A binder for the META domain-containing protein from Psychromonas had to engage a chemically mixed surface. The site offered β-strand backbone with hydrogen-bonding groups available for pairing, a patch of aromatic and small side chains, and several positively charged residues. The problem was to match all of these from one compact fold, here a 78-residue minibinder. Structures and outcomes alike were computational, with each verdict resting on the scoring of a predicted interface and none on an experiment.

Target sequence: MKFIKPILLIFSALSLGACSADMIQNSKIENKAVELSQIQQQWILVSVDKQLIPANIRSKLTISAGAKATGTLGCNHFFGAIKLQNNKFKIDKIASTRKMCTGQGNEIEMIVSTVLGNWSELLVNTDKLTLIGQIHRLEYKITP

Starting binder sequence: MARLYYRKENGELRFLFESYVGGELYSIDFTADSAEEALEIAREILKVMGLSEKTQEEIYKAFKKELRKKGLIKENNQ

In silico complex, binder last:
């Protein structure tokens, strides 16, 4: 017990070096870029700032070949060109219809268009896509 | 009836296009680098609006006609 266990724990000086090595490895893994083909799906918005959106609001983001994005912001349709660089995401030159949404649709429209139209950090797994903007975050799920 | 506003900003063209078809007003706002790109963008946004092909064609033709009136594309070569 007192024999060498404290010294083995202090040979976790190894653990200082190992922590540094682990951090370096994790940094390299963390820097793996998401490719556009991995997110070429139809996504539906489920939350803004970790709050579920009203069920009657159908905000969609479809990502297609040729770096094209289409869908619905809150109630207005949109089209734009995707830029994806080092897990930063932006839809450039958003073309949209212009009508007044009802209820919470106008607030969601403003938030979605702001996040999509500016650089955000992209996090993606098999069935979830998260965009982290400067002020707001969006969470999408795959639409079957 | 159709109405096109445009302005040039930082080498880009900003469009607001309004078209009245079938008793409904359609309004589209976008930026393009050229009139040719604007025609492509108009096709793409019209496809996603849930419109019949007839209505899409009417709005697109109206937009193209307004571009010609403003001198942004050539006449008679559509």

In the starting model, strand 3 of the binder paired with the target, S27 and D29 forming backbone hydrogen bonds to target R98 and S96, respectively. Binder helix 1 and the loop after it covered target T70, H77, F78, F79, A95 and T97, while binder D33 and E37 formed salt bridges with target K93. Each step was made on, and compared with, the best design so far, termed the reference.

## Step 1: I28T

I28T was predicted to weaken binding, and the starting design remained the reference. The isoleucine, in binder strand 3, had only grazed target S96 and T97, whereas threonine packed against T97. This closer contact did not explain the loss. Threonine keeps the β-branch but is smaller and more polar, so it may have supported the paired strand less well.

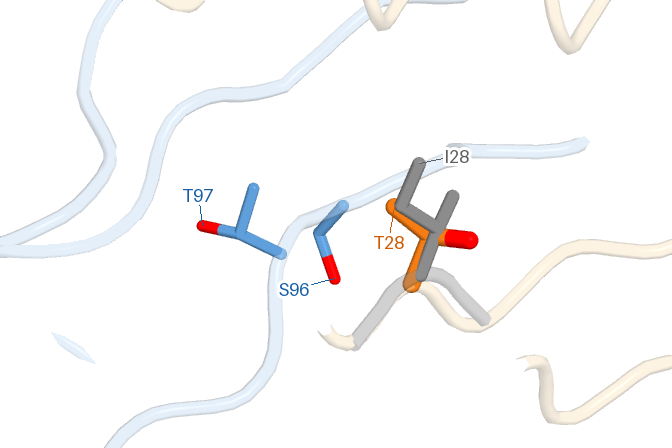
I28T beside target S96 and T97, with the old side chain in gray, the new one in orange and target residues in blue. In every panel, a dashed line is a polar contact in that particular model; the text goes by what most predictions agree on, which may be fewer bonds.

## Step 2: D29E

With D29E, predicted binding was stronger, and the variant became the reference. Glutamate kept the backbone hydrogen bond from strand 3 to target S96, but in this model it lacked the packing and salt bridge that aspartate had made with target R98. The contacts therefore gave no reason for the gain. Aspartate is poorly suited to β-strands, and the longer residue may have favored the pairing conformation.

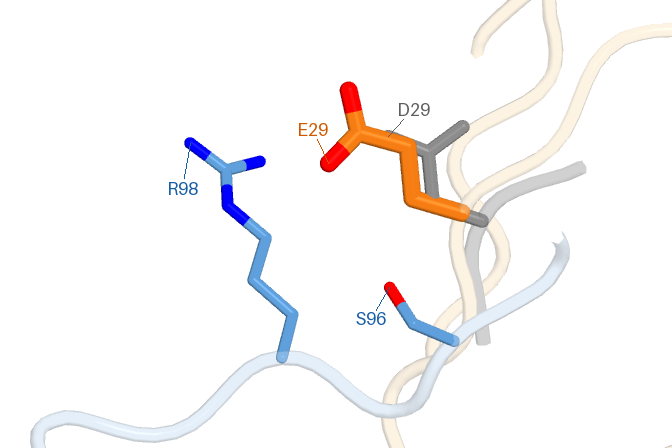
D29E with target S96 and R98.

## Step 3: E53K

E53K was predicted to be tolerated, scoring about level with the reference, and was not retained. Neither side chain at this helix 2 position made steady contact with the target, which probably explained why reversing the charge mattered so little.

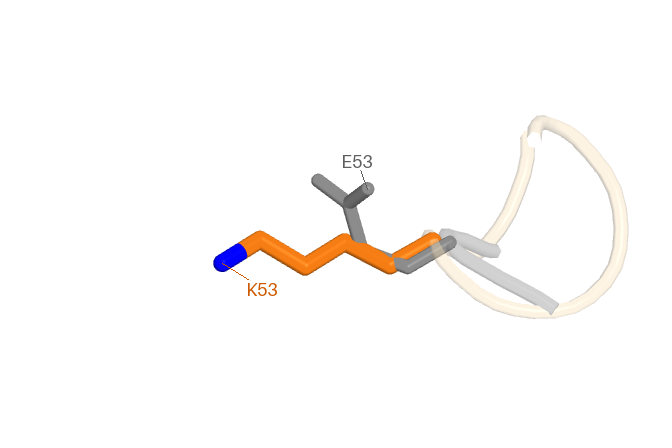
E53K, with no target residue near enough to be drawn.

## Step 4: L16K/S27I

L16K/S27I left predicted binding essentially unchanged, and the reference stood. In binder strand 2, L16 had packed against target R98, a contact that lysine did not keep. In strand 3, I27 preserved the backbone hydrogen bond to R98 and added packing against it. One nonpolar contact with the arginine may have compensated for the other, although both substitutions could equally have been neutral.

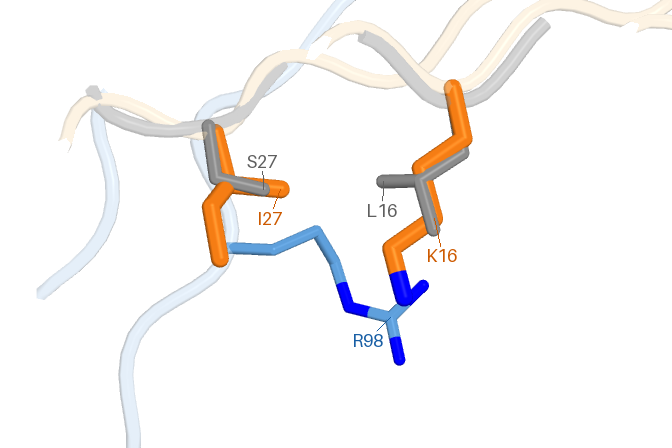
L16K/S27I around target R98.

## Step 5: D33L/E37Y

D33L/E37Y was predicted to be severely damaging and was discarded. Binder D33, in a loop, and E37, in helix 1, had both formed salt bridges with target K93, and E37 had also packed against it. The variant could not be placed on the target with confidence, so its new contacts were unknown. Neither leucine nor tyrosine supplies a negative charge, and leaving the lysine without these partners was a plausible cause, though the share of each substitution was unresolved.

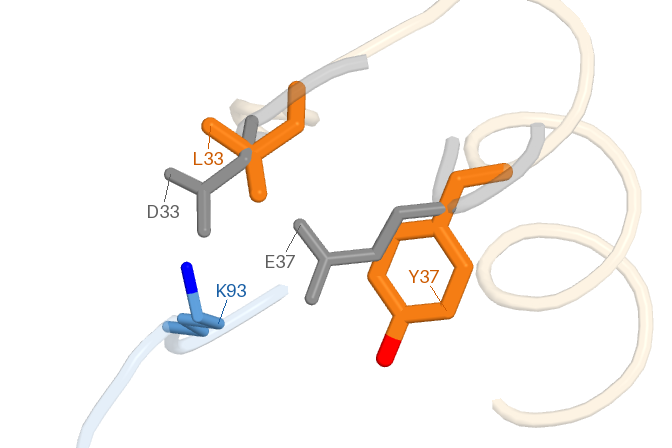
D33L/E37Y near target K93.

## Step 6: L16S/I28L

L16S/I28L scored far below the reference and was not carried forward. Serine at binder position 16 lost the packing against target R98, while L28 contacted target T97, as I28 did in the reference. The same R98 contact had been lost in step 4 without a net penalty, but there I27 had offered a replacement. Here the uncompensated loss, the removal of a β-branched residue from strand 3, or both may have been responsible.

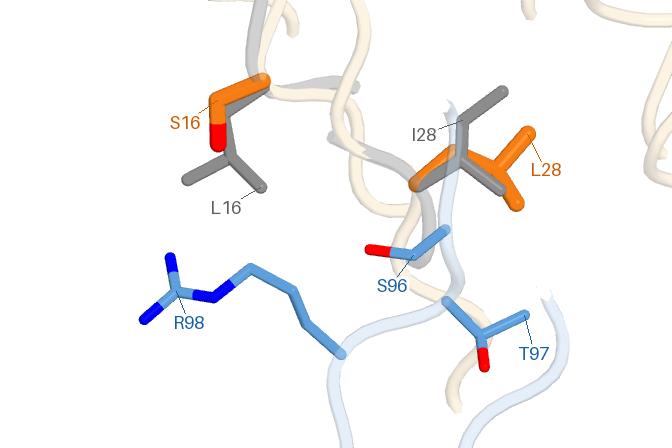
L16S/I28L alongside target S96, T97 and R98.

## Step 7: E37S

Predicted binding was weaker with E37S, so the glutamate was kept. The short, neutral serine in helix 1 lost both the salt bridge and the packing with target K93. Elsewhere, binder E12 gained a salt bridge to K93 and binder I45 gained contact with target S96, but these did not make up the deficit. This single substitution suggested that a long acidic side chain at position 37 was valuable in its own right.

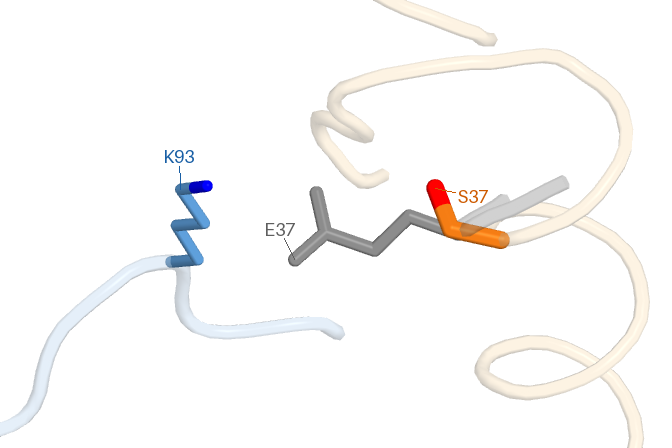
E37S and target K93.

## Step 8: E44M/I45L

E44M/I45L was predicted to be damaging and was set aside. Both positions lay in binder helix 1. Methionine preserved the packing of E44 against target F79 but could not reproduce its salt bridge with target K68. Leucine kept the contacts of I45 with target F78 and A95, lost H77, and gained F79 and S96. The missing charge pair and the shifted fit over the aromatic patch were both possible causes.

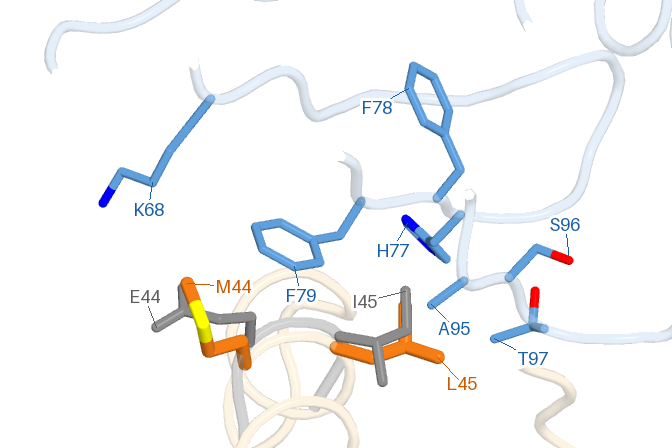
E44M/I45L with target K68, H77, F78, F79, A95, S96 and T97.

## Step 9: A42F

A42F was predicted to be advantageous and entered the reference. Neither alanine nor phenylalanine at this helix 1 position touched the target steadily, so direct contacts did not account for the improvement. The larger hydrophobic side chain may have filled space within the binder and steadied the helix that carried interface residues E44 and I45.

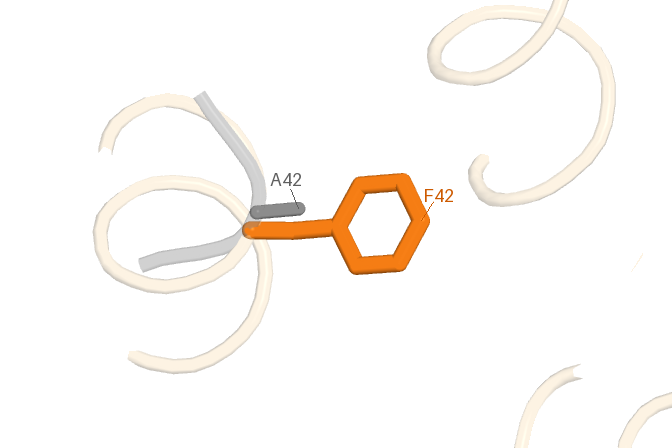
A42F, with no target residue close enough to be shown.

## Step 10: S27V/F30L

S27V/F30L was predicted to strengthen binding, and both strand 3 substitutions were carried forward. Like serine in the reference, V27 formed a backbone hydrogen bond with target R98 and packed against it. L30 took over the contact of F30 with target A95, and binder I41 gained packing against target F79. Valine favors β-strands, and the smaller leucine may have let helix 1 settle differently, but neither substitution could be credited alone. Isoleucine, also β-branched, had brought no net gain at position 27 when combined with L16K.

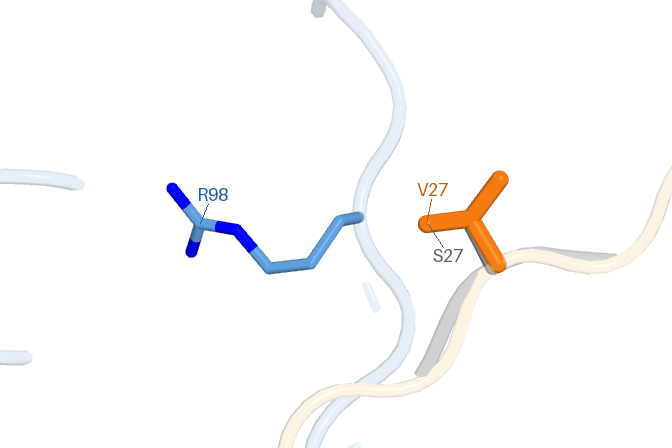
S27V next to target R98.

## Step 11: A62L

A62L made no appreciable difference to predicted binding and was not adopted. This helix 2 position had no steady target contact with either residue. Binder I45 picked up a contact with target S96, but the added hydrophobic bulk brought no evident benefit.

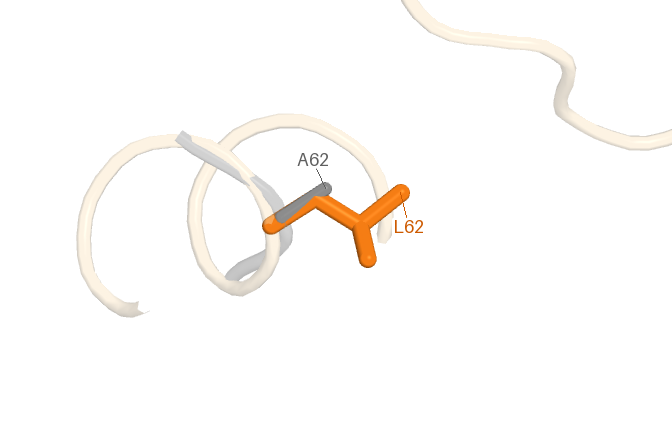
A62L, with no target residue within drawing range.

## Step 12: K54E

The K54E variant scored on a par with the reference, which was retained. Both side chains in helix 2 stayed clear of the target. Together with step 3, this suggested that charge on this part of the binder had little influence in either direction, despite the basic residues of the site.

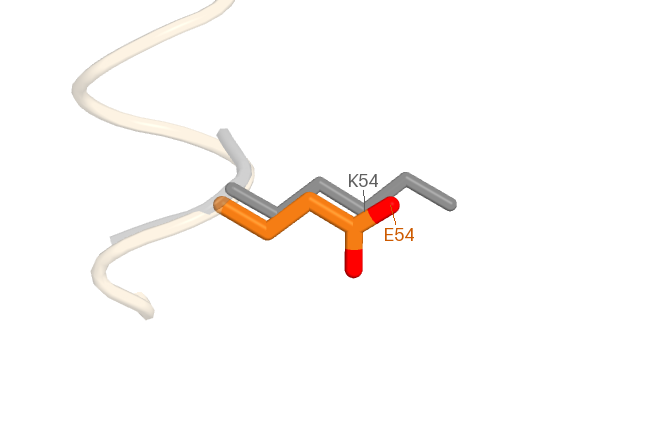
K54E, with no target residue nearby to draw.

## Step 13: E24R

E24R was predicted to be tolerated, without a gain that would have changed the reference. Although position 24 belonged to binder strand 3, it lay outside the stretch that paired with the target. Neither glutamate nor arginine made a lasting contact there, consistent with the indifference to charge.

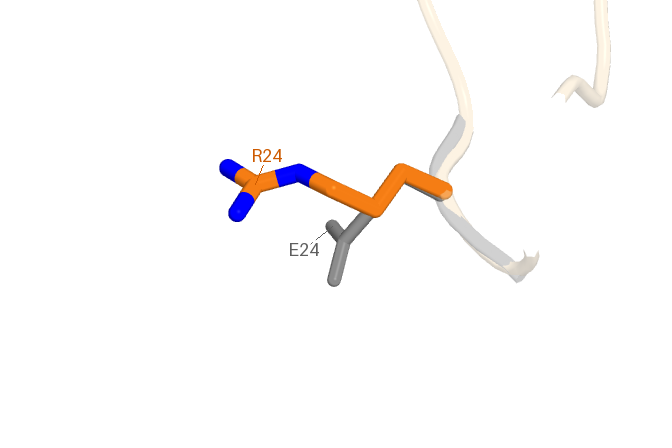
E24R, too far from the target for any of its residues to be drawn.

## Step 14: T31V/K65E

For T31V/K65E, predicted binding was about the same, and neither substitution was kept. Valine in strand 3, similar in shape to the threonine it replaced, likewise only brushed target K93 and I94. Position 65 in helix 2 remained out of contact. Binder I45 again gained packing against target S96, a contact that so far had never accompanied an improvement.

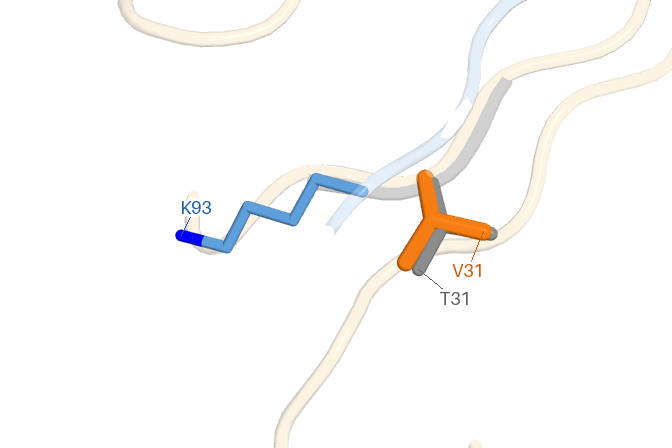
T31V near target K93.

## Step 15: E29R

E29R was predicted to be neutral, and E29 stayed in the reference. In the model of that reference, the glutamate packed against target R98 and formed a salt bridge with it. Arginine kept this packing and the backbone hydrogen bond to target S96, but placed a like charge close to R98. The salt bridge therefore appeared dispensable. Read with step 2, the result suggested that a long, strand-compatible side chain mattered more here than its charge.

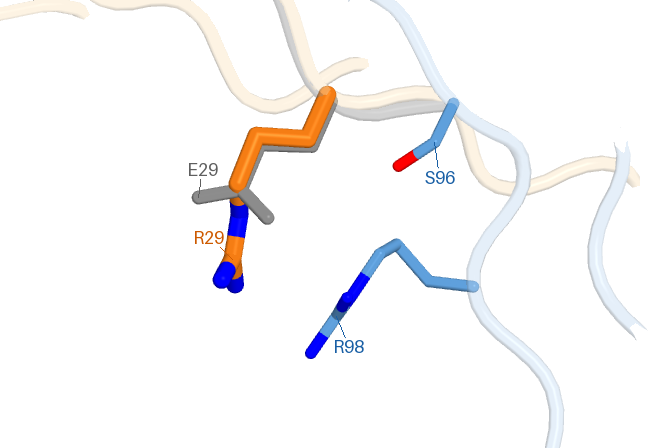
E29R with target S96 and R98.

## Step 16: I28Y

I28Y scored below the reference and was rejected. Tyrosine packed against target T97, whereas isoleucine had only skimmed S96 and T97. In helix 1, binder V48 lost its hydrogen bond to target H77 involving the backbone and packed against that residue instead, so the large ring may have disturbed the seating of the helix. Threonine, leucine and tyrosine had all contacted T97 in variants that fared worse, which suggested that the particular shape and hydrophobicity of isoleucine counted for more than this contact.

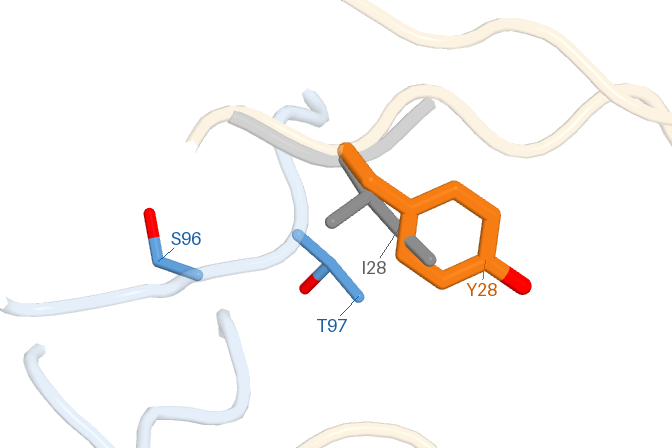
I28Y beside target S96 and T97.

## Step 17: E12D/E44V

E12D/E44V was predicted to weaken binding, leaving the reference unaltered. In binder strand 2, aspartate made only marginal contact with target K93, as glutamate had. V44 still packed against target F79 but lost the salt bridge with target K68. Binder I45 also lost contact with F79, while binder V48 gained packing against target H77. Loss of the K68 salt bridge was shared with step 8 and was a likely contributor, although position 44 was never changed alone.

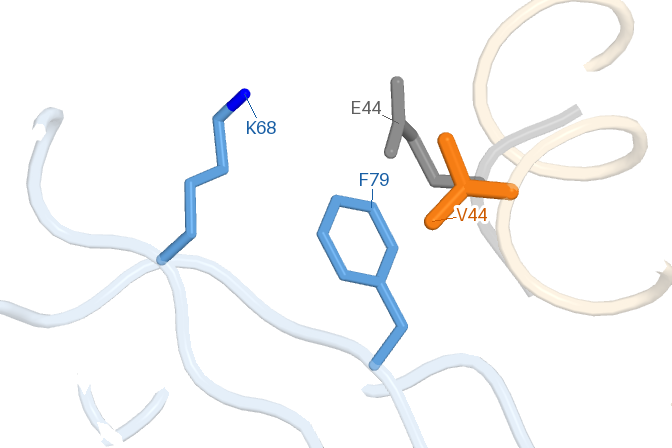
E44V with target K68 and F79.

## The resulting design

The best design overall was that of step 10, carrying S27V/D29E/F30L/A42F. It scored far above the starting design, and its interface was predicted with confidence.

Final binder sequence: MARLYYRKENGELRFLFESYVGGELYVIELTADSAEEALEIFREILKVMGLSEKTQEEIYKAFKKELRKKGLIKENNQ

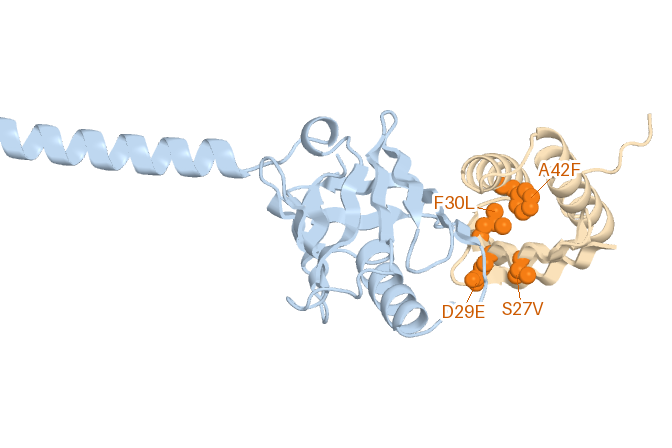
The whole final complex, with the target in pale blue, the binder in pale orange and side chains that differ from the start as orange spheres.

The predictions favored a binder that paired its backbone with target R98 and S96 through positions 27 and 29. Valine at 27, introduced together with leucine at 30 against target A95, suited this strand, as did a long side chain of either charge at 29. Isoleucine was preferred at 28. Binder I41, I45, V48 and M49 provided nonpolar cover for target T70, H77, F78, F79, A95 and T97, with phenylalanine at 42 probably supporting the helix indirectly. Acidic side chains were favored opposite the target lysines, with D33 and E37 facing K93 and E44 facing K68. The evidence was most direct for E37.

The predictions argued against replacing these acids with neutral residues, exchanging I28 for the sake of contact with target T97, or combining such an exchange with a small polar residue at binder position 16. The substitutions tried in helix 2 and at position 24, away from the interface, offered no predicted advantage.